Client: The target is a ricin B lectin domain-containing protein from an unclassified Streptomyces. Its site combines strands, loops and a short helical stretch.

Target sequence: MNRIARTAIWASALSLAGLAATAGQAQAVTGFQIQNKATGLCLAGTVDSPGHAAQIYEAPCGSSNTQRWANTKSNFVMTAGGLVSLCMSADSYGGVFTAGCGASSTWGQDWKVDSLNGSYTNFYNENKGCYLQVIGGEAACTPGWTGDSKQFRVYWG

Starting minibinder: SMTLEEKIARYFEIRREIRPAFAEKARRDAEAAGKPFNFDDSSSEREEALIEFVKALGIPEFERLHKDILG

Here is the predicted structure of the unmutated complex.
Amino acid sequence: MNRIARTAIWASALSLAGLAATAGQAQAVTGFQIQNKATGLCLAGTVDSPGHAAQIYEAPCGSSNTQRWANTKSNFVMTAGGLVSLCMSADSYGGVFTAGCGASSTWGQDWKVDSLNGSYTNFYNENKGCYLQVIGGEAACTPGWTGDSKQFRVYWG
Amino acid sequence: SMTLEEKIARYFEIRREIRPAFAEKARRDAEAAGKPFNFDDSSSEREEALIEFVKALGIPEFERLHKDILG
């Protein structure tokens, strides 16, 4: 038994290895993860050229740069986009996807989030009037604020 | 008498089936217009095109669910 395992066990409601791993990852430079309470998984985007409006999905929390986000005002920007700022976006059909920041007045890129300190909270899309949720492994924006699948935390780790 | 959660689940099941067809149509339309395909929806017209595509499909169950949960 080692000290890292005890620390990882201590955060037992979530991946204990995730806490220990994120402490060593230096992601303070590149962004935070967004973890779903119901699944314990992290939101991940896709960076590709054709068909770029890629669904945001969830994956095991880890070191991938496609799981790294930054908050700029009301926007949540996937840091893996490099020079292309890719924002968490919602459409009128409840889809949630990555798209160029500021590119469209018809997509919702303005999210209200009460806490960025690691507490679980809702992500409310101010433009579309819906709440971020994970459904079938994919991000969606749906009515109603209750339930663990609508609770996310910003995790610096 | 579906609950809201059941309506949402069914809606997104159908939406997942629609999404690839819309992407393929958008790709073909860009090719036909001699334009680069950029499914990066940085264009405001993408949502309007999605709305038109959904209307043209005429899927009553999807339309009812959309109205009930998002509409």

Consultant: All the structures and outcomes we discuss are computed predictions, with no experimental measurement behind them. Each variant is compared with the running best, initially this 71-residue minibinder.

Client: What does L70Y do in the binder's third helix?

Consultant: Predicted affinity rises, and L70Y is carried forward. Leucine touches target Y93; tyrosine keeps that contact, reaches G94 and hydrogen-bonds to the C141 backbone. A ring with a polar tip seems to suit this spot, although binder L4 and I8 lose touch with target P143.

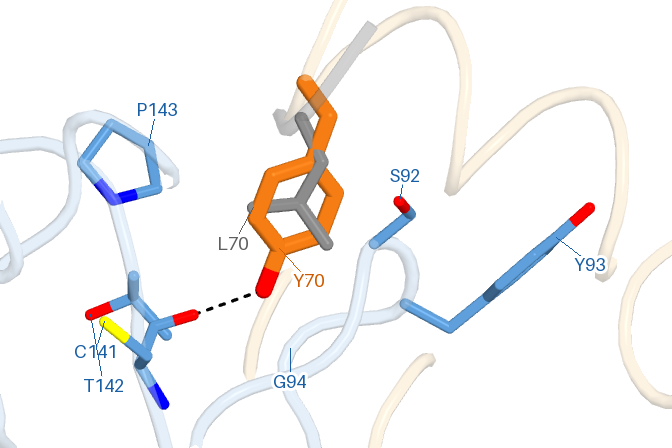
L70Y, with the old side chain gray, the new one orange and target residues, including Y93, G94 and C141, blue. Throughout, dashed lines are the polar contacts of just the one model drawn; the discussion ignores those that don't recur across predictions.

Client: And R15Y, in the first helix?

Consultant: It lowers predicted affinity. Arginine's salt bridge to target D91 becomes a neutral hydrogen bond, and the pose shifts. The ring lies against target Y93 and G95, but apparently cannot make up for the charge.

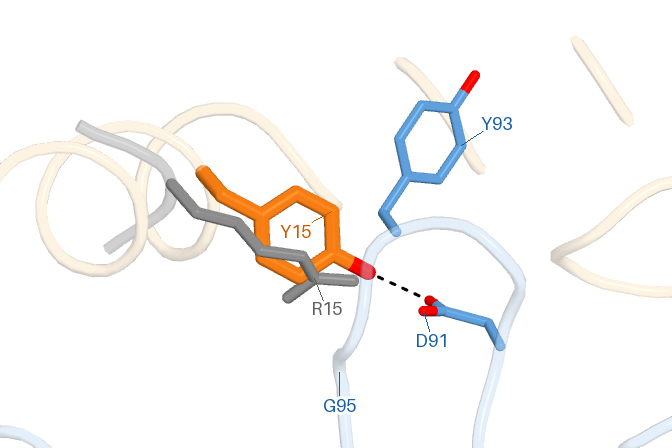
R15Y beside target D91, Y93 and G95.

Client: What about D40H, in the binder's loop?

Consultant: Predicted affinity goes up, so D40H joins L70Y. Aspartate touches only target G51, whereas histidine settles against L86 and A99 and hydrogen-bonds to the T98 backbone. Its own backbone bonds to target G100. This partly nonpolar patch probably accommodates a ring better than a carboxylate.

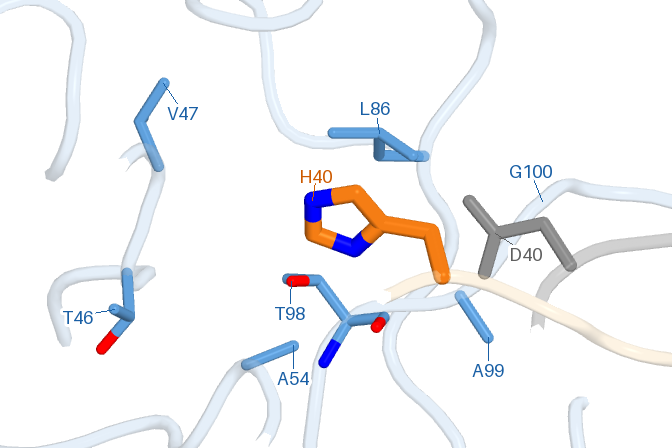
D40H near target L86, T98, A99 and G100, with the old binder laid onto the new pose.

Client: How does R46M/E47H fare in the second helix?

Consultant: Predicted affinity falls sharply. Methionine loses arginine's contact with target W107. Histidine touches target F97 and W107 but gives up glutamate's hydrogen bonds to S92 and salt bridge to K128, and the pose shifts. Those polar losses are a plausible cause, though neither replacement is isolated.

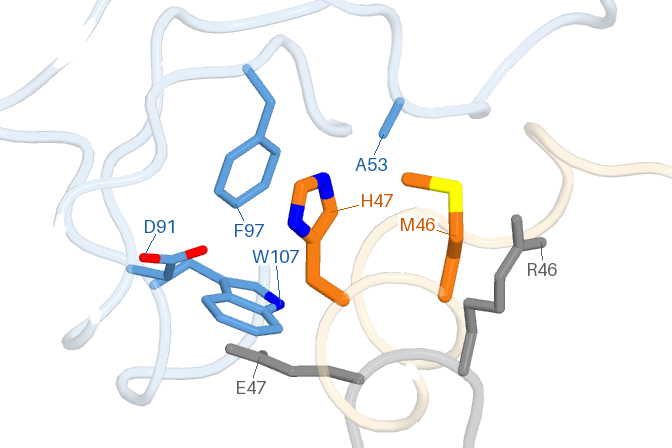
R46M/E47H near target D91, F97 and W107, with the old binder laid onto the new pose.

Client: What does R15Y do now that D40H is present?

Consultant: Here the fall in predicted affinity is large. Tyrosine again trades the salt bridge to target D91 for a hydrogen bond, and the binder moves, its R19 losing target Q55. New bonds from binder R16 to the target backbone do not appear to compensate.

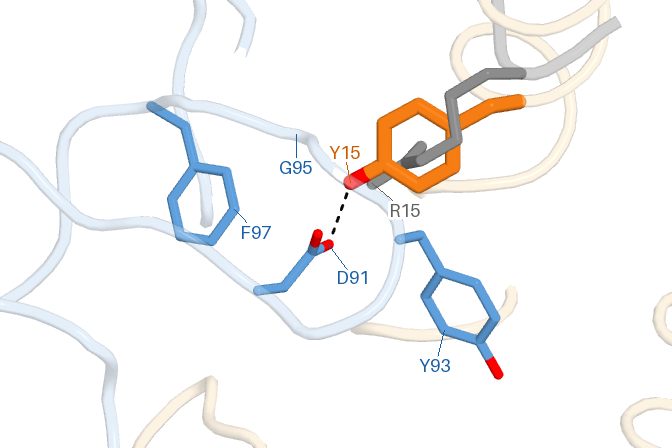
R15Y among target D91, Y93, G95 and F97.

Client: And F39V/S44P, in the loop and second helix?

Consultant: The pair raises predicted affinity, and both are kept. Valine meets target A53 and A54, where phenylalanine touches P50; proline meets target S104, where serine touches T106. A smaller side chain may seat the loop more closely, and proline may steady the start of the helix, but the credit cannot be divided.

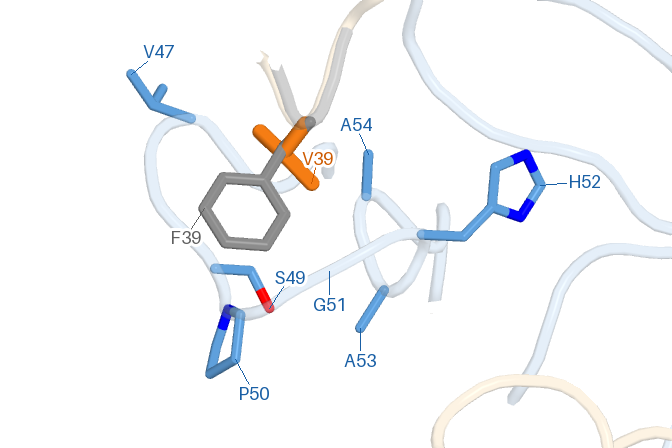
F39V beside target P50, A53 and A54.

Client: What happens with H40F in the loop?

Consultant: Predicted affinity holds about level, so histidine stays. Phenylalanine loses the side-chain hydrogen bonds to target V47 and T98, yet still fits against V47, A54, L86 and A99 and keeps the backbone bond to G100. Filling this patch may matter more than those lost bonds.

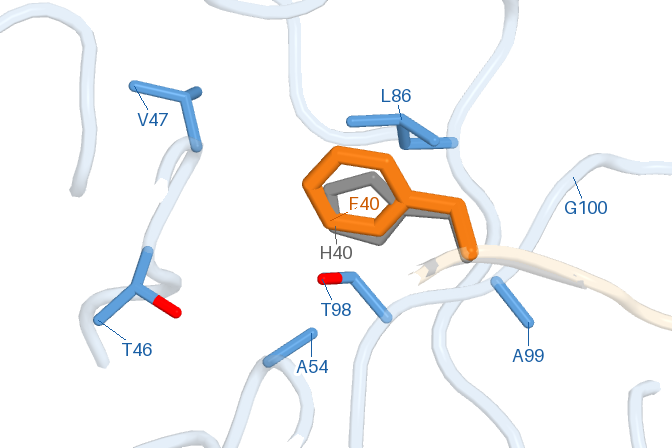
H40F amid target V47, A54, L86, T98 and A99.

Client: How about R46V in the second helix?

Consultant: Predicted affinity drops. Both side chains touch target W107, though a long, positive one may suit its aromatic ring better. The salt bridge between binder R16 and target E138 also disappears, so the cause may not be purely local.

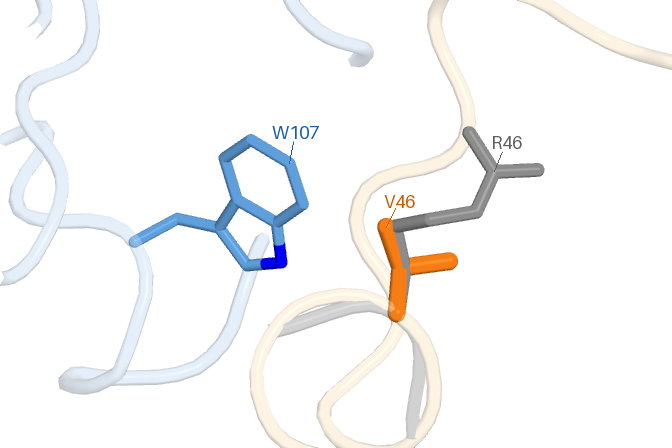
R46V next to target W107.

Client: And I59D, in the loop before the third helix?

Consultant: Predicted affinity is essentially unchanged, and the replacement is left out. Neither residue makes lasting contact with the target, which probably explains why the added charge is tolerated.

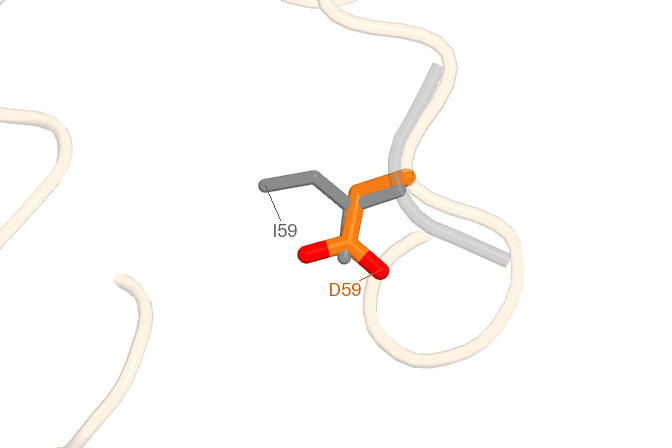
I59D, with no target residue close enough to be drawn.

Client: What comes of I8M/R46K, in the first and second helices?

Consultant: There is no clear change in predicted affinity, so the running best stands. Methionine covers target I135 and T142 as isoleucine does, and lysine takes arginine's place against W107. Each preserves its position's character, one nonpolar and the other long and positive.

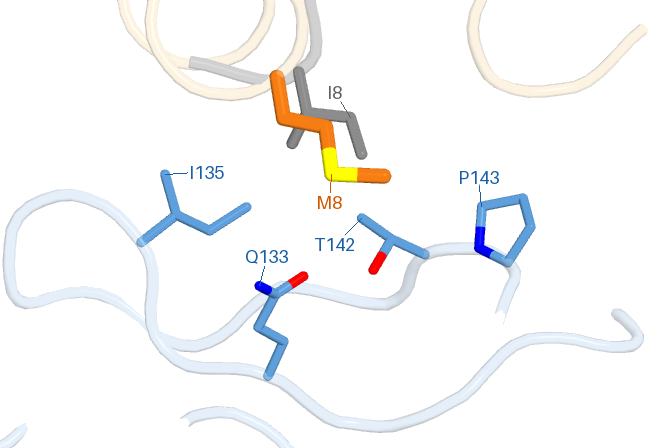
I8M near target I135 and T142.

Client: What about V39M in the loop?

Consultant: It leaves predicted affinity about where it is, and valine remains. Methionine keeps target A53 and A54 and extends to D48 and S49. The extra reach brings no evident benefit, perhaps because a flexible side chain is costly to hold still.

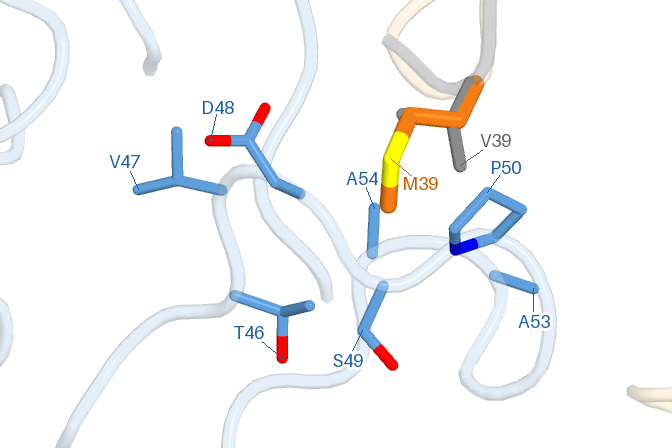
V39M beside target D48, S49, A53 and A54.

Client: And A23Q in the first helix?

Consultant: Predicted affinity hardly moves, so alanine stays. Contact passes from target H52 to A53, while binder R16 loses its salt bridge to target E138. Glutamine's amide finds no hydrogen-bond partner on the target.

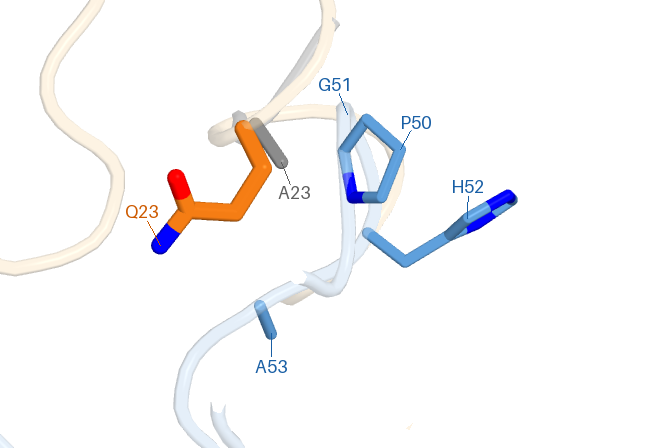
A23Q near target H52 and A53.

Client: How does Y11W/R15Q do in that helix?

Consultant: Predicted affinity falls. Tryptophan preserves tyrosine's contact and backbone hydrogen bond with target Y93. Glutamine also bonds to that backbone but lacks arginine's salt bridge to D91. Binder R19 picks up target D91 and loses its bond to Q55. The missing charge fits the R15Y results, though tryptophan could contribute.

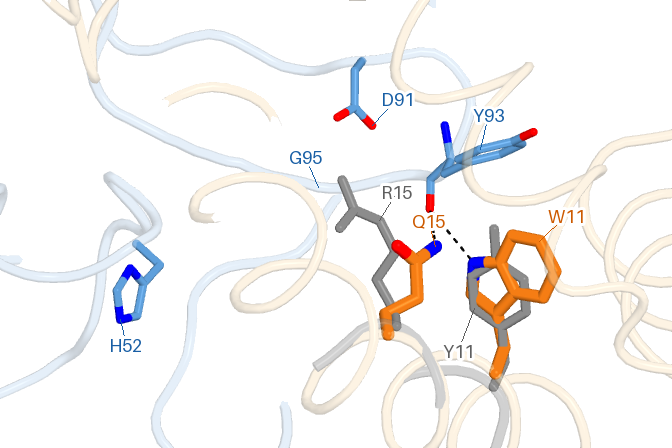
Y11W/R15Q beside target D91, Y93 and G95.

Client: What does H66F do in the third helix?

Consultant: It brings a steep fall in predicted affinity. Phenylalanine still rests against target Y93 but cannot make histidine's hydrogen bond to the S92 backbone. Binder E47 also ends up near the like-charged target D91. Histidine's bond may help hold this region in register.

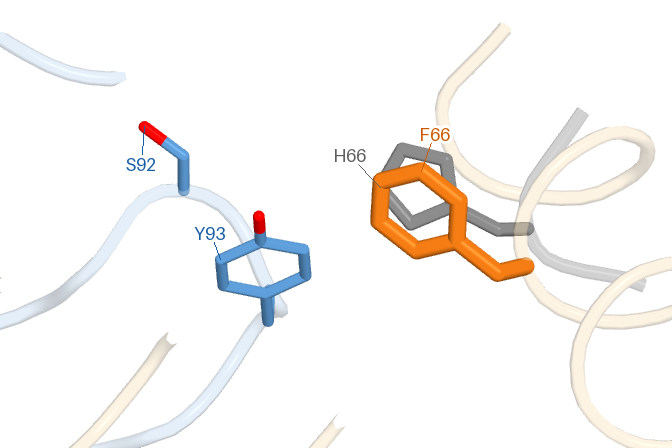
H66F next to target S92 and Y93.

Client: And F12Y/Y70A, in the first and third helices?

Consultant: Predicted affinity falls a long way, and the binder cannot be placed reliably. In the running best, F12 nestles among target G94, I135, A140 and T142, while Y70 bonds to the target's C141 backbone. Burying a hydroxyl or removing a ring could each hurt, but there are no dependable new contacts to tell us.

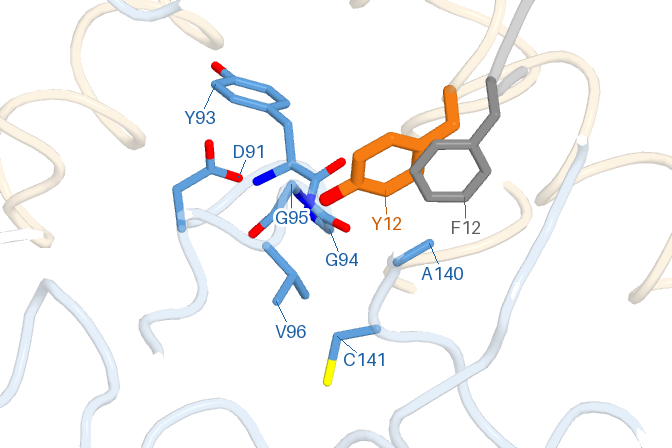
F12Y near target G94, A140 and C141, with the variant laid onto the earlier design's pose.

Client: What about A23L/S42A, in the first helix and loop?

Consultant: Predicted affinity is much the same, and neither is kept. Leucine touches target A53 instead of H52. Alanine gives up serine's hydrogen bond to the target's G100 backbone and lies against F97 and W107, so gains and losses may cancel.

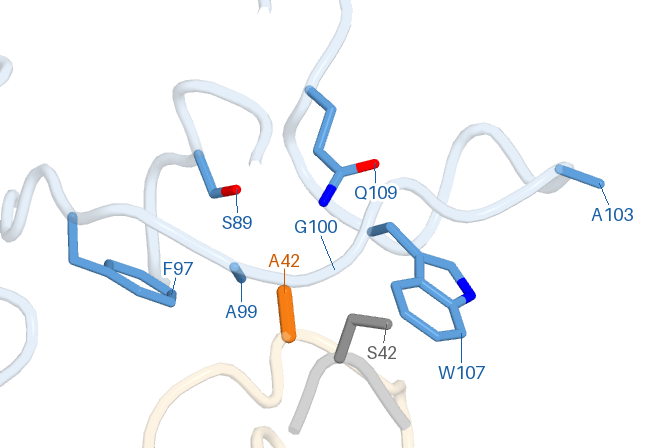
S42A among target F97, G100 and W107.

Client: Which design ranks best overall?

Consultant: F39V/D40H/S44P/L70Y, with a confidently modelled interface and predicted affinity far above the start.

Its sequence: SMTLEEKIARYFEIRREIRPAFAEKARRDAEAAGKPFNVHDSSPEREEALIEFVKALGIPEFERLHKDIYG

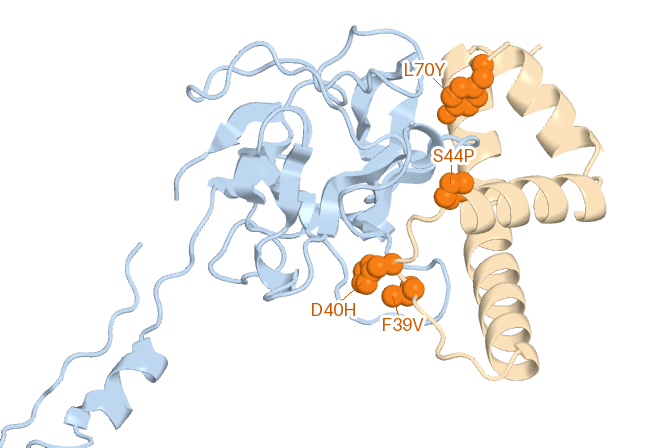
The whole final complex, with the target pale blue, the binder pale orange and side chains that differ from the start as orange spheres.

Client: So what does this target want from a binder?

Consultant: The predictions favor surrounding target Y93 with binder Y11, L50, V54 and F62, and covering target I135 with nonpolar side chains at binder positions 8 and 12. Around that core they favor matched polar partners: binder R15 for target D91, H66 for the S92 backbone, Y70 for the C141 backbone and, on less direct evidence, E47 for S92 and K128.

They also favor a ring at binder position 40, a long positive side chain at 46, and V39 together with P44. Binder positions 23 and 59 look tolerant, and lengthening V39 to methionine adds little. Avoid removing the charge at 15, shortening 46 to valine, losing the polar ring at 66, or making the paired replacements R46M/E47H and F12Y/Y70A.